# Substitutions in a minibinder against a Paenibacillus DinB-like protein

The target is a DinB-like domain-containing protein from Paenibacillus, possibly a single domain of the full protein.

Target sequence: MSDLFIFGLFERTRKSILGYTAELTPEQRSIVPTGFNNNIHWQLGHIMVVTDMILFGFSGKSGEVPAEYKTFFGPGTKPADWTTEAPAWEELLDLFAKQTHLVRETFAGQINEPVVNKENFAKADTIGDLLELNTMHESSHSGMVNAMSKLVKQA

The site combines a helical surface, rich in nonpolar residues and histidines, with neighbouring loops. The binder is a 67-residue minibinder.

Starting sequence: SNSEVTKEFFLEAIEALIEIKGKLPPEDSEETKFQKFKNYVSKKFNVEVDTKESKETLKMILLLFLN

Predicted structure:
């Protein structure tokens, strides 16, 4: 898989997520639609936190996502459990854009390099494996965000 | 048989989750959903999910892809 292809997929997936959410109000982003246990605000944070864990965490690199974000958006969290104010949407958007650039900047030319943490839950061997896994995960959430955005616009 | 956590096991677990995620009742606790998912993986692939590592792998897959 060429660097152009995998980074192109990743970046276009993020463009789609931004497109689905671009005109939502803060109230719409906070709605937990029927059948879900989270909202669009959480989804953006979750995508960012999981990308940090999979790409930067397993490769032994710093991803520049604030450590407290995991408390709000990490696997197994949900908005109903928040006890303090979550990071603002605008802060998330800024860091989401920065992370998108950081991913290409950090990993370009490295898709065949071995993963430092061999005990990663996916048994990924190379940075390319991590990029594929992360893109699959993020695309799954992109589909959820698309559906959620349609639901909250009708409310 | 006892399942080693491999790339194949990981991919099988993803397949299993995709098949059942819409069938897991929203009102079930995370623990109940995990037990249903684990039992489904065991039955579908004829493996025992009984090690700490294999259970943690299934739990992470559930948490990443269910919601």
């Amino acid at each position: 898989m060429s660097d152009l292809f995998i980074f192109g997929l990743f970046e276009r997936t993020r463009k789609s997520i931004l497109g689905y959410t671009a005109e939502l109000t803060p109230e719409q982003r906070s709605i937990v639609p029927t059948g879900f246990n989270n909202n669009i605000h959480w989804q953006l944070g979750h995508i960012m936190v999981v990308t940090d864990m999979i790409l930067f965490g397993f490769s032994g690199k710093s991803g520049e996502v604030p450590a407290e974000y995991k408390t709000f958006f990490g696997p197994g969290t949900k908005p109903a459990d928040w006890t303090t104010e979550a990071p603002a949407w605008e802060e998330l958007l800024d860091l989401f854009a920065k992370q998108t650039h950081l991913v290409r900047e950090t990993f370009a030319g490295q898709i065949n390099e071995p993963v430092v943490n061999k005990e990663n839950f996916a048994k990924a061997d190379t940075i390319g494996d991590l990029l594929e896994l992360n893109t699959m995960h993020e695309s799954s959430h992109s589909g959820m965000v698309n559906a959620m955005s349609k639901l909250v616009k009708q409310a | 048989s006892n399942s080693e956590v491999t790339k194949e096991f990981f991919l099988e677990a993803i397949e299993a989750l995709i098949e059942i995620k819409g069938k897991l009742p929203p009102e079930d606790s995370e623990e109940t959903k995990f037990q249903k998912f684990k039992n489904y993986v065991s039955k579908k692939f004829n493996v025992e999910v009984d090690t700490k590592e294999s259970k943690e792998t299934l739990k992470m897959i559930l948490l990443l892809f269910l919601n």

Initially, binder helix 1 lies against target F121, A122, K123, L133 and M136, while helix 3 reaches target V50, P75 and H137. All structures and binding effects described here are computed, and none is measured in a laboratory. Substitutions are always in the binder, and each candidate is compared with the current lead, at first the starting design.

1. N67G removes the last side chain of the binder, where the backbone hydrogen-bonds to target N38 and Q43. Predicted binding is essentially unchanged, and the substitution is not kept. Glycine retains the bond to target N38, and new bonds from binder K21 to target S140 and binder L64 to target H46 may offset the lost one.

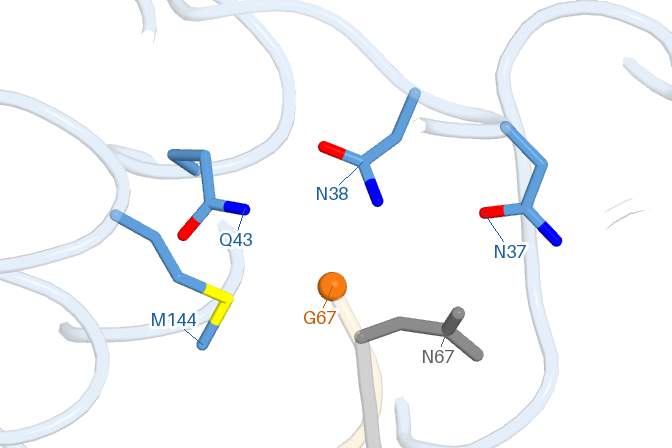
N67G near target N37, N38, Q43 and M144, with the old side chain gray, the new residue orange and the target blue. These views use one predicted model apiece and draw its polar contacts as dashes; only those that persist from model to model count as bonds in the text.

2. F10Y adds a hydroxyl to a helix 1 ring resting on target F121, A122 and L133. The modelled interaction gets weaker. Tyrosine touches the same residues, so the cost may lie in bringing a polar group into a nonpolar patch.

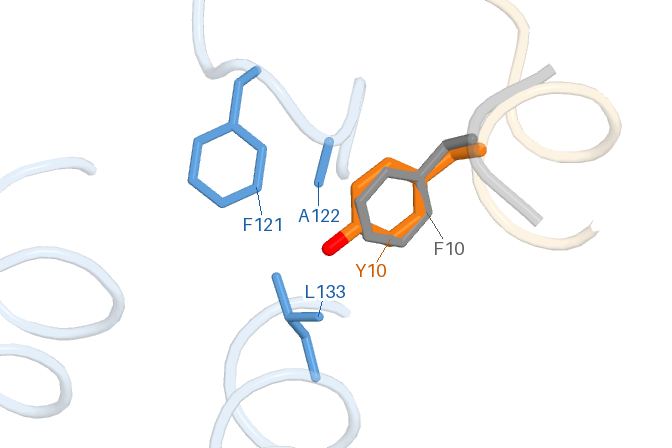
F10Y beside target F121, A122 and L133.

3. K7S and F10W change that same ring and a lysine that touches target K123 and forms salt bridges with target D125 and D129. This candidate is predicted to bind worse. Serine hydrogen-bonds to the backbone of target K123, and tryptophan additionally reaches target M136. The lost salt bridges or the added bulk could be responsible.

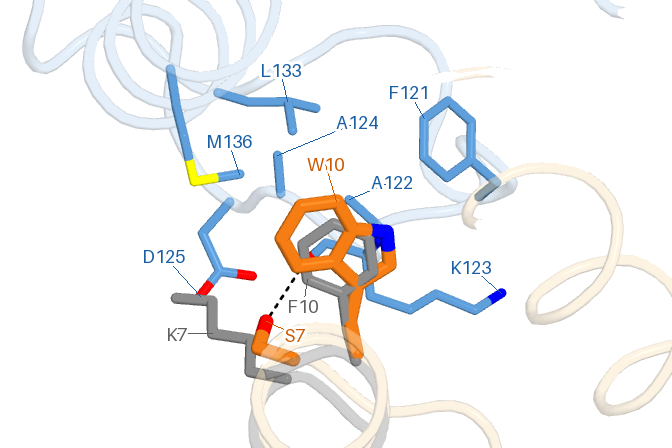
K7S and F10W with target F121, K123, D125, L133 and M136.

4. L63F and L64F enlarge two helix 3 leucines. The first lies on target P75 and G76, the second among target V50, P75, F121 and H137. Modelled binding weakens. Binder F63 loses target G76, and binder F64 trades target P75 for I54, suggesting that rings fit less well at one or both positions.

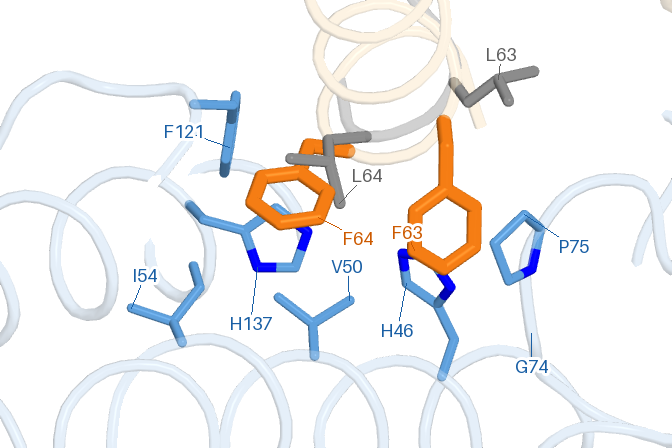
L63F and L64F with target V50, I54, P75, F121 and H137.

5. E53N accompanies L64F, removing a helix 3 glutamate that pairs with target K123 but sits near the like-charged target E119. The prediction is for worse binding. Asparagine makes no lasting contact, while binder F64 reaches target M53 and I54 and loses its backbone bond to target H141. The ring may shift helix 3, though the missing salt bridge could also matter.

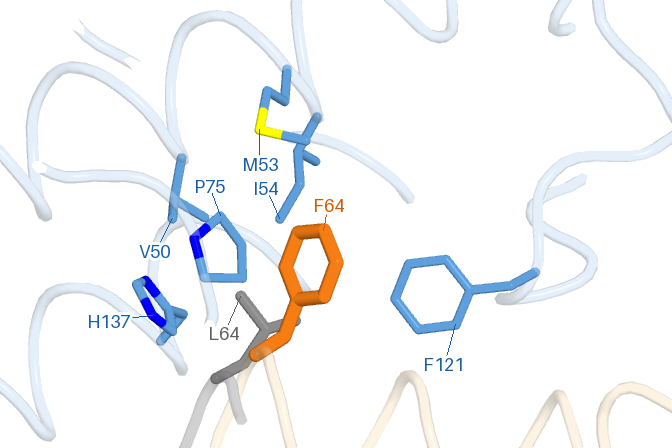
L64F among target V50, M53, I54, P75, F121 and H137.

6. I14V shortens a helix 1 residue lying on target M136, and E30S replaces a helix 2 residue that grazes target G76. Together they weaken the modelled interaction. Valine still meets target M136, and serine has no stable partner. Looser packing is possible, but the contacts offer no clear explanation.

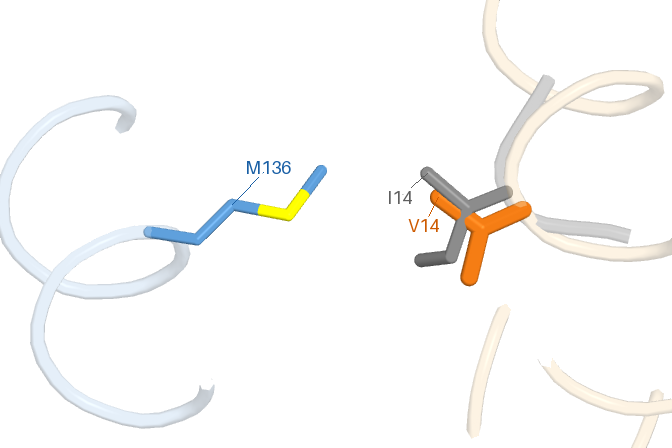
I14V beside target M136.

7. K7Y and F10E replace the lysine paired with target D125 and D129 and the ring on target F121, A122 and L133. Predicted binding is far worse. No reliable bound arrangement emerges, plausibly because the pair removes a positive charge and puts a negative one on a nonpolar patch near those aspartates.

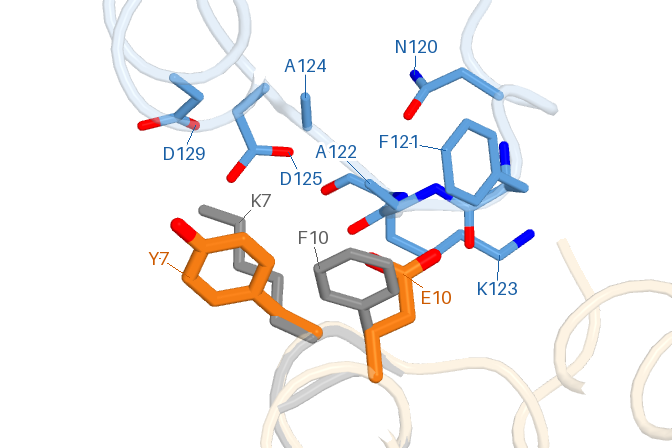
K7Y and F10E laid onto the current lead's pose, with target F121, A122, K123, D125 and D129.

8. V5L enlarges a loop residue touching target K123, and F65A removes a helix 3 ring from target M136 and H137. The modelled interaction gets much weaker. The binder's placement becomes uncertain. Loss of the ring's broad nonpolar surface is a likely cause, although the two effects are not separated.

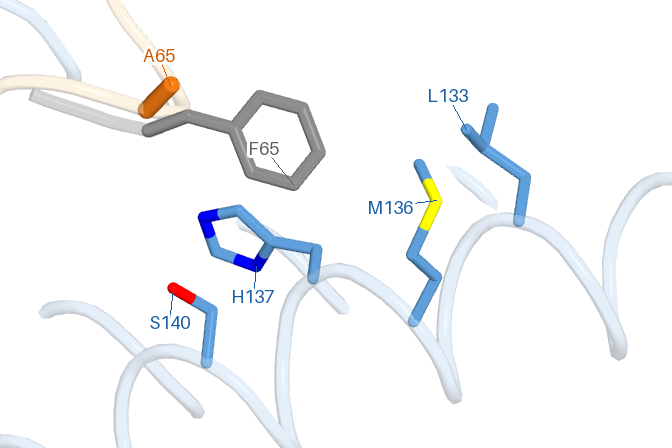
F65A with target L133, M136, H137 and S140.

9. V5Y and E53Y put tyrosines at two positions that contact target K123, one by packing and one by a salt bridge. The pair is predicted to bind worse. Binder Y5 still meets that lysine, but binder Y53 finds no regular partner, so the lost charge pairing may contribute.

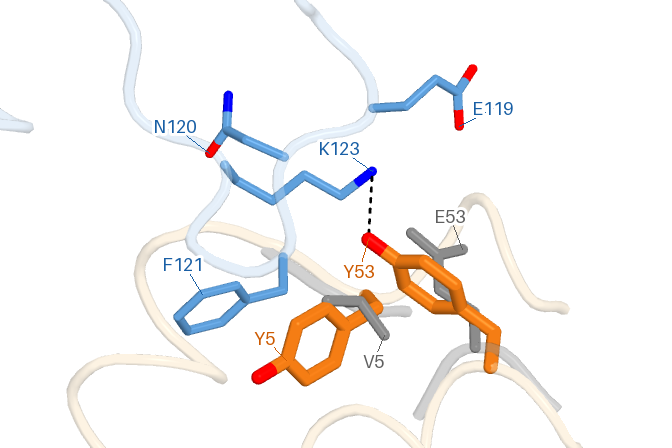
V5Y and E53Y near target E119, N120, F121 and K123.

10. F10K and L63Y alter the ring on target F121, A122 and L133 and the leucine on target P75 and G76. Computed binding falls sharply, with no dependable model of the complex. Burying a charge near target K123 is probably costly, and tyrosine may also fit poorly against the loop.

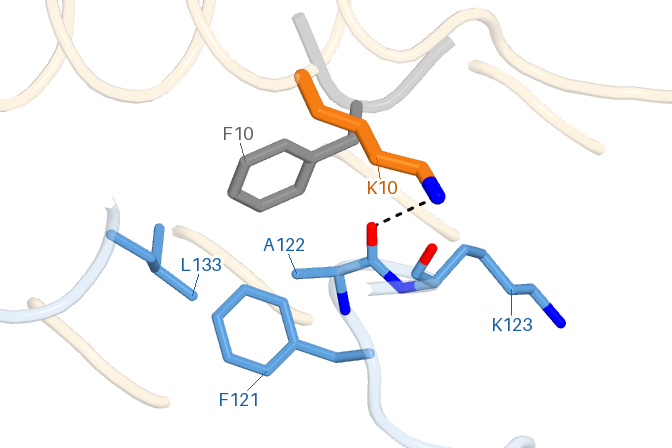
F10K with target F121, A122, K123 and L133.

11. I14S and L63P replace the isoleucine on target M136 and the leucine on target P75 and G76. This candidate is predicted to bind far worse, and its contacts cannot be assigned reliably. Serine gives up nonpolar surface and proline tends to disrupt helices, so either could account for the drop.

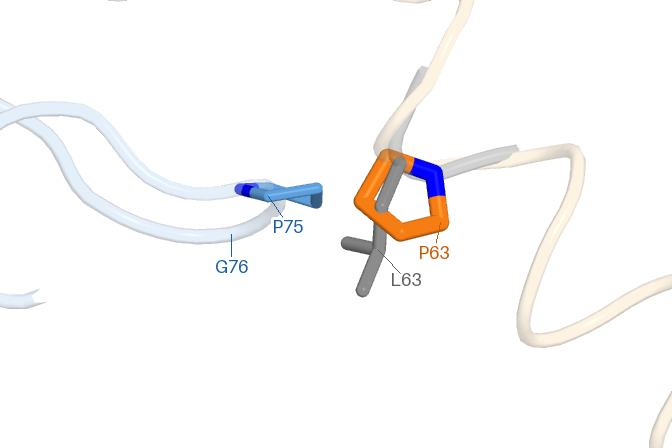
L63P beside target P75 and G76.

12. F10Y returns with F65Q, which puts an amide in place of the ring on target M136 and H137. The modelled interaction is much weaker, with no well-defined pose. Since F10Y alone costs less, the change at binder position 65 probably adds to the damage.

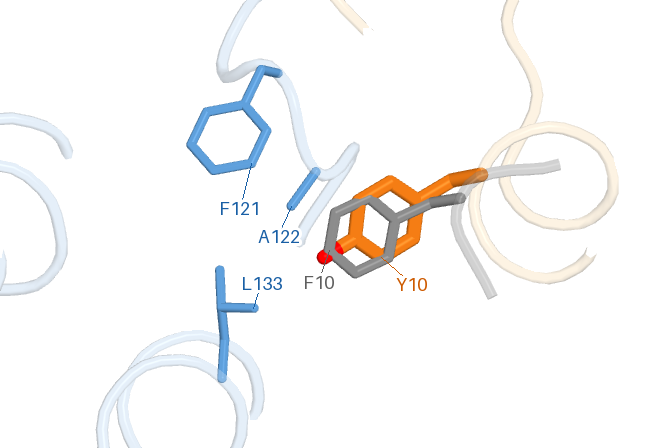
F10Y with target F121, A122 and L133.

13. T6Y changes a loop residue that just brushes target K123, while F65V shrinks the side chain on target M136 and H137. Predicted binding drops steeply, and the binder cannot be placed with confidence. Every replacement of binder F65 has this result, which points to a need for its ring, although each comes with a second substitution.

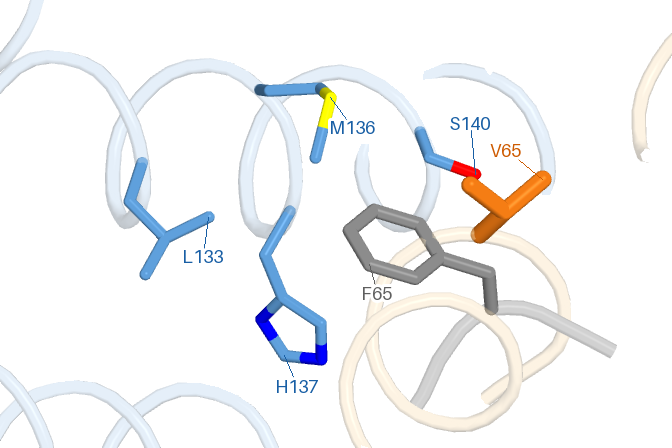
F65V with target L133, M136, H137 and S140.

14. V5Y alone replaces the valine against target K123. The modelled interaction gets weaker. Tyrosine only skims the lysine here, suggesting that a compact side chain sits better, and that V5Y may share responsibility in candidate 9.

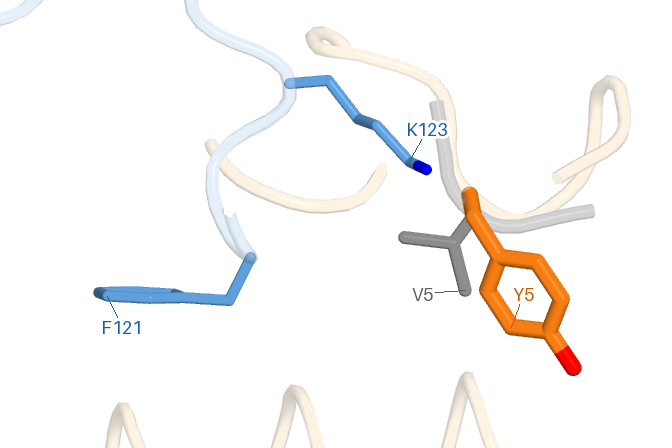
V5Y near target F121 and K123.

15. E48K reverses the charge of a loop residue with no sustained target contact. Predicted binding stays about level, probably because lysine does not engage the target either. The starting design remains the current lead.

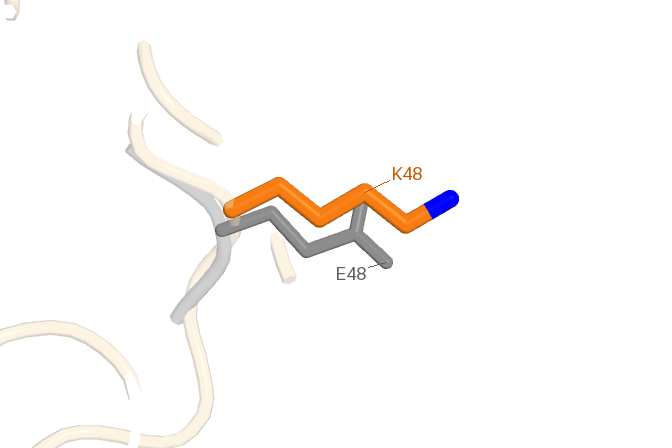
E48K, with no target residue close enough to draw.

16. K21R changes a helix 1 lysine that lightly touches target S140 and M144. The modelled interaction gets much stronger, and this candidate becomes the current lead. Arginine hydrogen-bonds to target S140, likely helped by its longer reach and multiple donors. Binder K33 and the backbone of binder N67 now bond to target N37, and binder N67 rests on target F36, giving up its bond to target N38. Part of the benefit may therefore come from resettling against this loop.

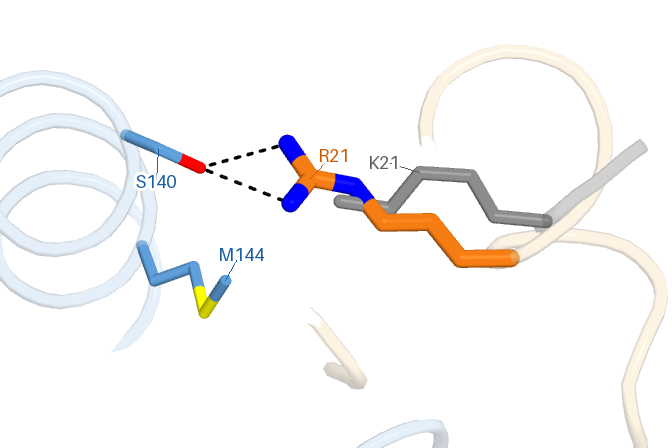
K21R beside target S140 and M144.

17. F10V shrinks the residue on target F121, A122 and L133, and E15L replaces a helix 1 glutamate with no consistent partner. The pair is predicted to bind better, and both join K21R in the current lead. Valine keeps only target A122, leucine gains target M136, and binder L64 regains a contact with target P75 lost in candidate 16. The new packing may outweigh the missing ring, but neither substitution is tested alone.

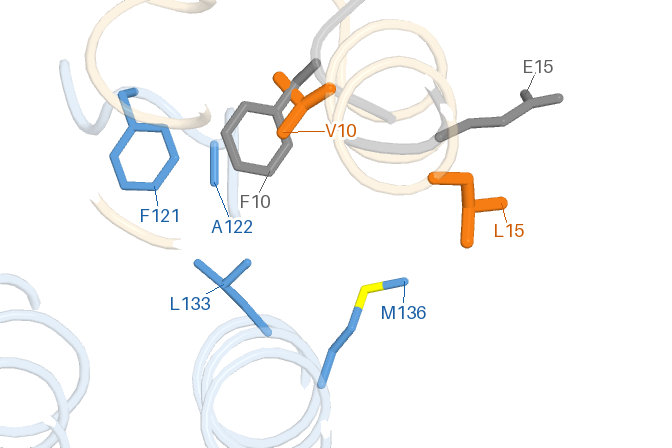
F10V and E15L with target F121, A122, L133 and M136.

18. L11R puts a charge at a helix 1 position that does not regularly meet the target. The modelled interaction hardly changes, and the substitution is dropped. Arginine also finds no partner, which probably explains the tolerance.

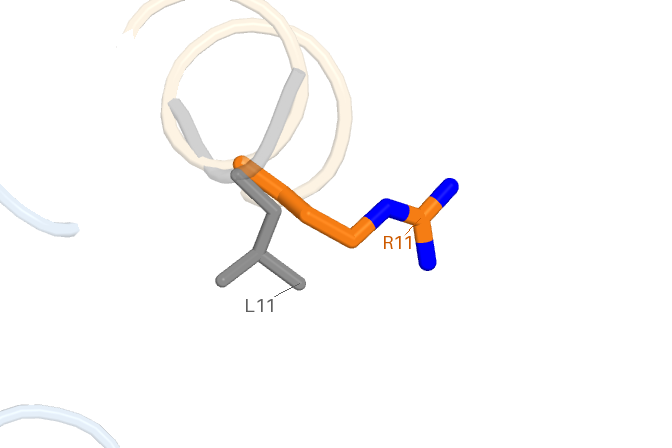
L11R, with no target residue close enough to draw.

19. E30T alters the glutamate grazing target G76, and K59Y replaces a helix 3 lysine with no stable target contact. Predicted binding is about the same, so the current lead stands. Neither new side chain engages the target. Backbone bonding to target N37 passes from binder N67 to binder P26, perhaps an even exchange.

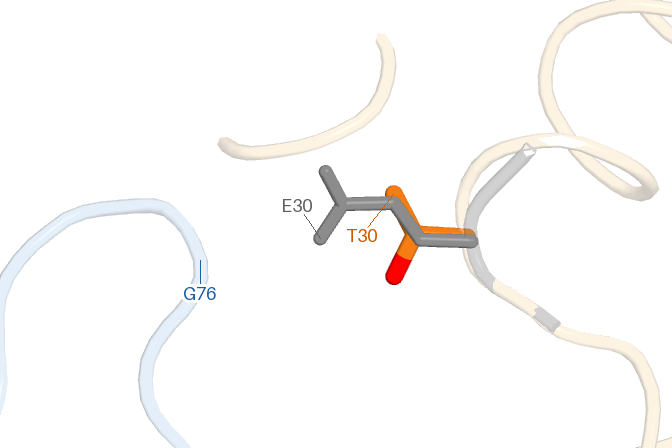
E30T near target G76.

The best design overall is candidate 17, carrying F10V, E15L and K21R. It is predicted to bind far better than the start, and its interface is modelled with confidence.

Final sequence: SNSEVTKEFVLEAILALIEIRGKLPPEDSEETKFQKFKNYVSKKFNVEVDTKESKETLKMILLLFLN

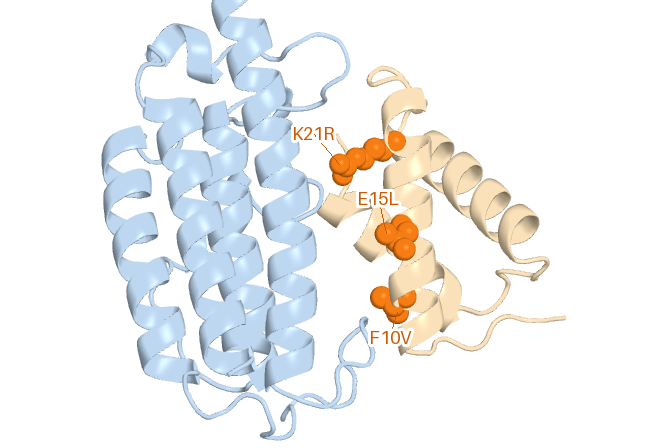
The final complex, with the target pale blue, the binder pale orange and the side chains that differ from the start as orange spheres.

Against this target, the predictions favor a nonpolar core with polar contacts around it. On binder helix 3, that means leucines at 63 and 64 against target P75 and its surroundings, with the backbone of 64 bonding to target histidines, and phenylalanine at 65 over target M136 and H137. On helix 1, they favor isoleucine at 14 and a nonpolar residue at 10, where valine serves when paired with leucine at 15. The clearest single gain is arginine at 21, reaching target S140. Binder V5, K7 and E53 appear worth keeping for their contacts with target K123, D125 and D129, though the salt bridges are only changed in paired substitutions.

The predictions disfavor tyrosine at binder positions 5 and 10. On the less direct evidence of pairs, they also disfavor charge at 10, smaller residues at 14, rings at 63 or 64, proline at 63, and small or polar residues at 65.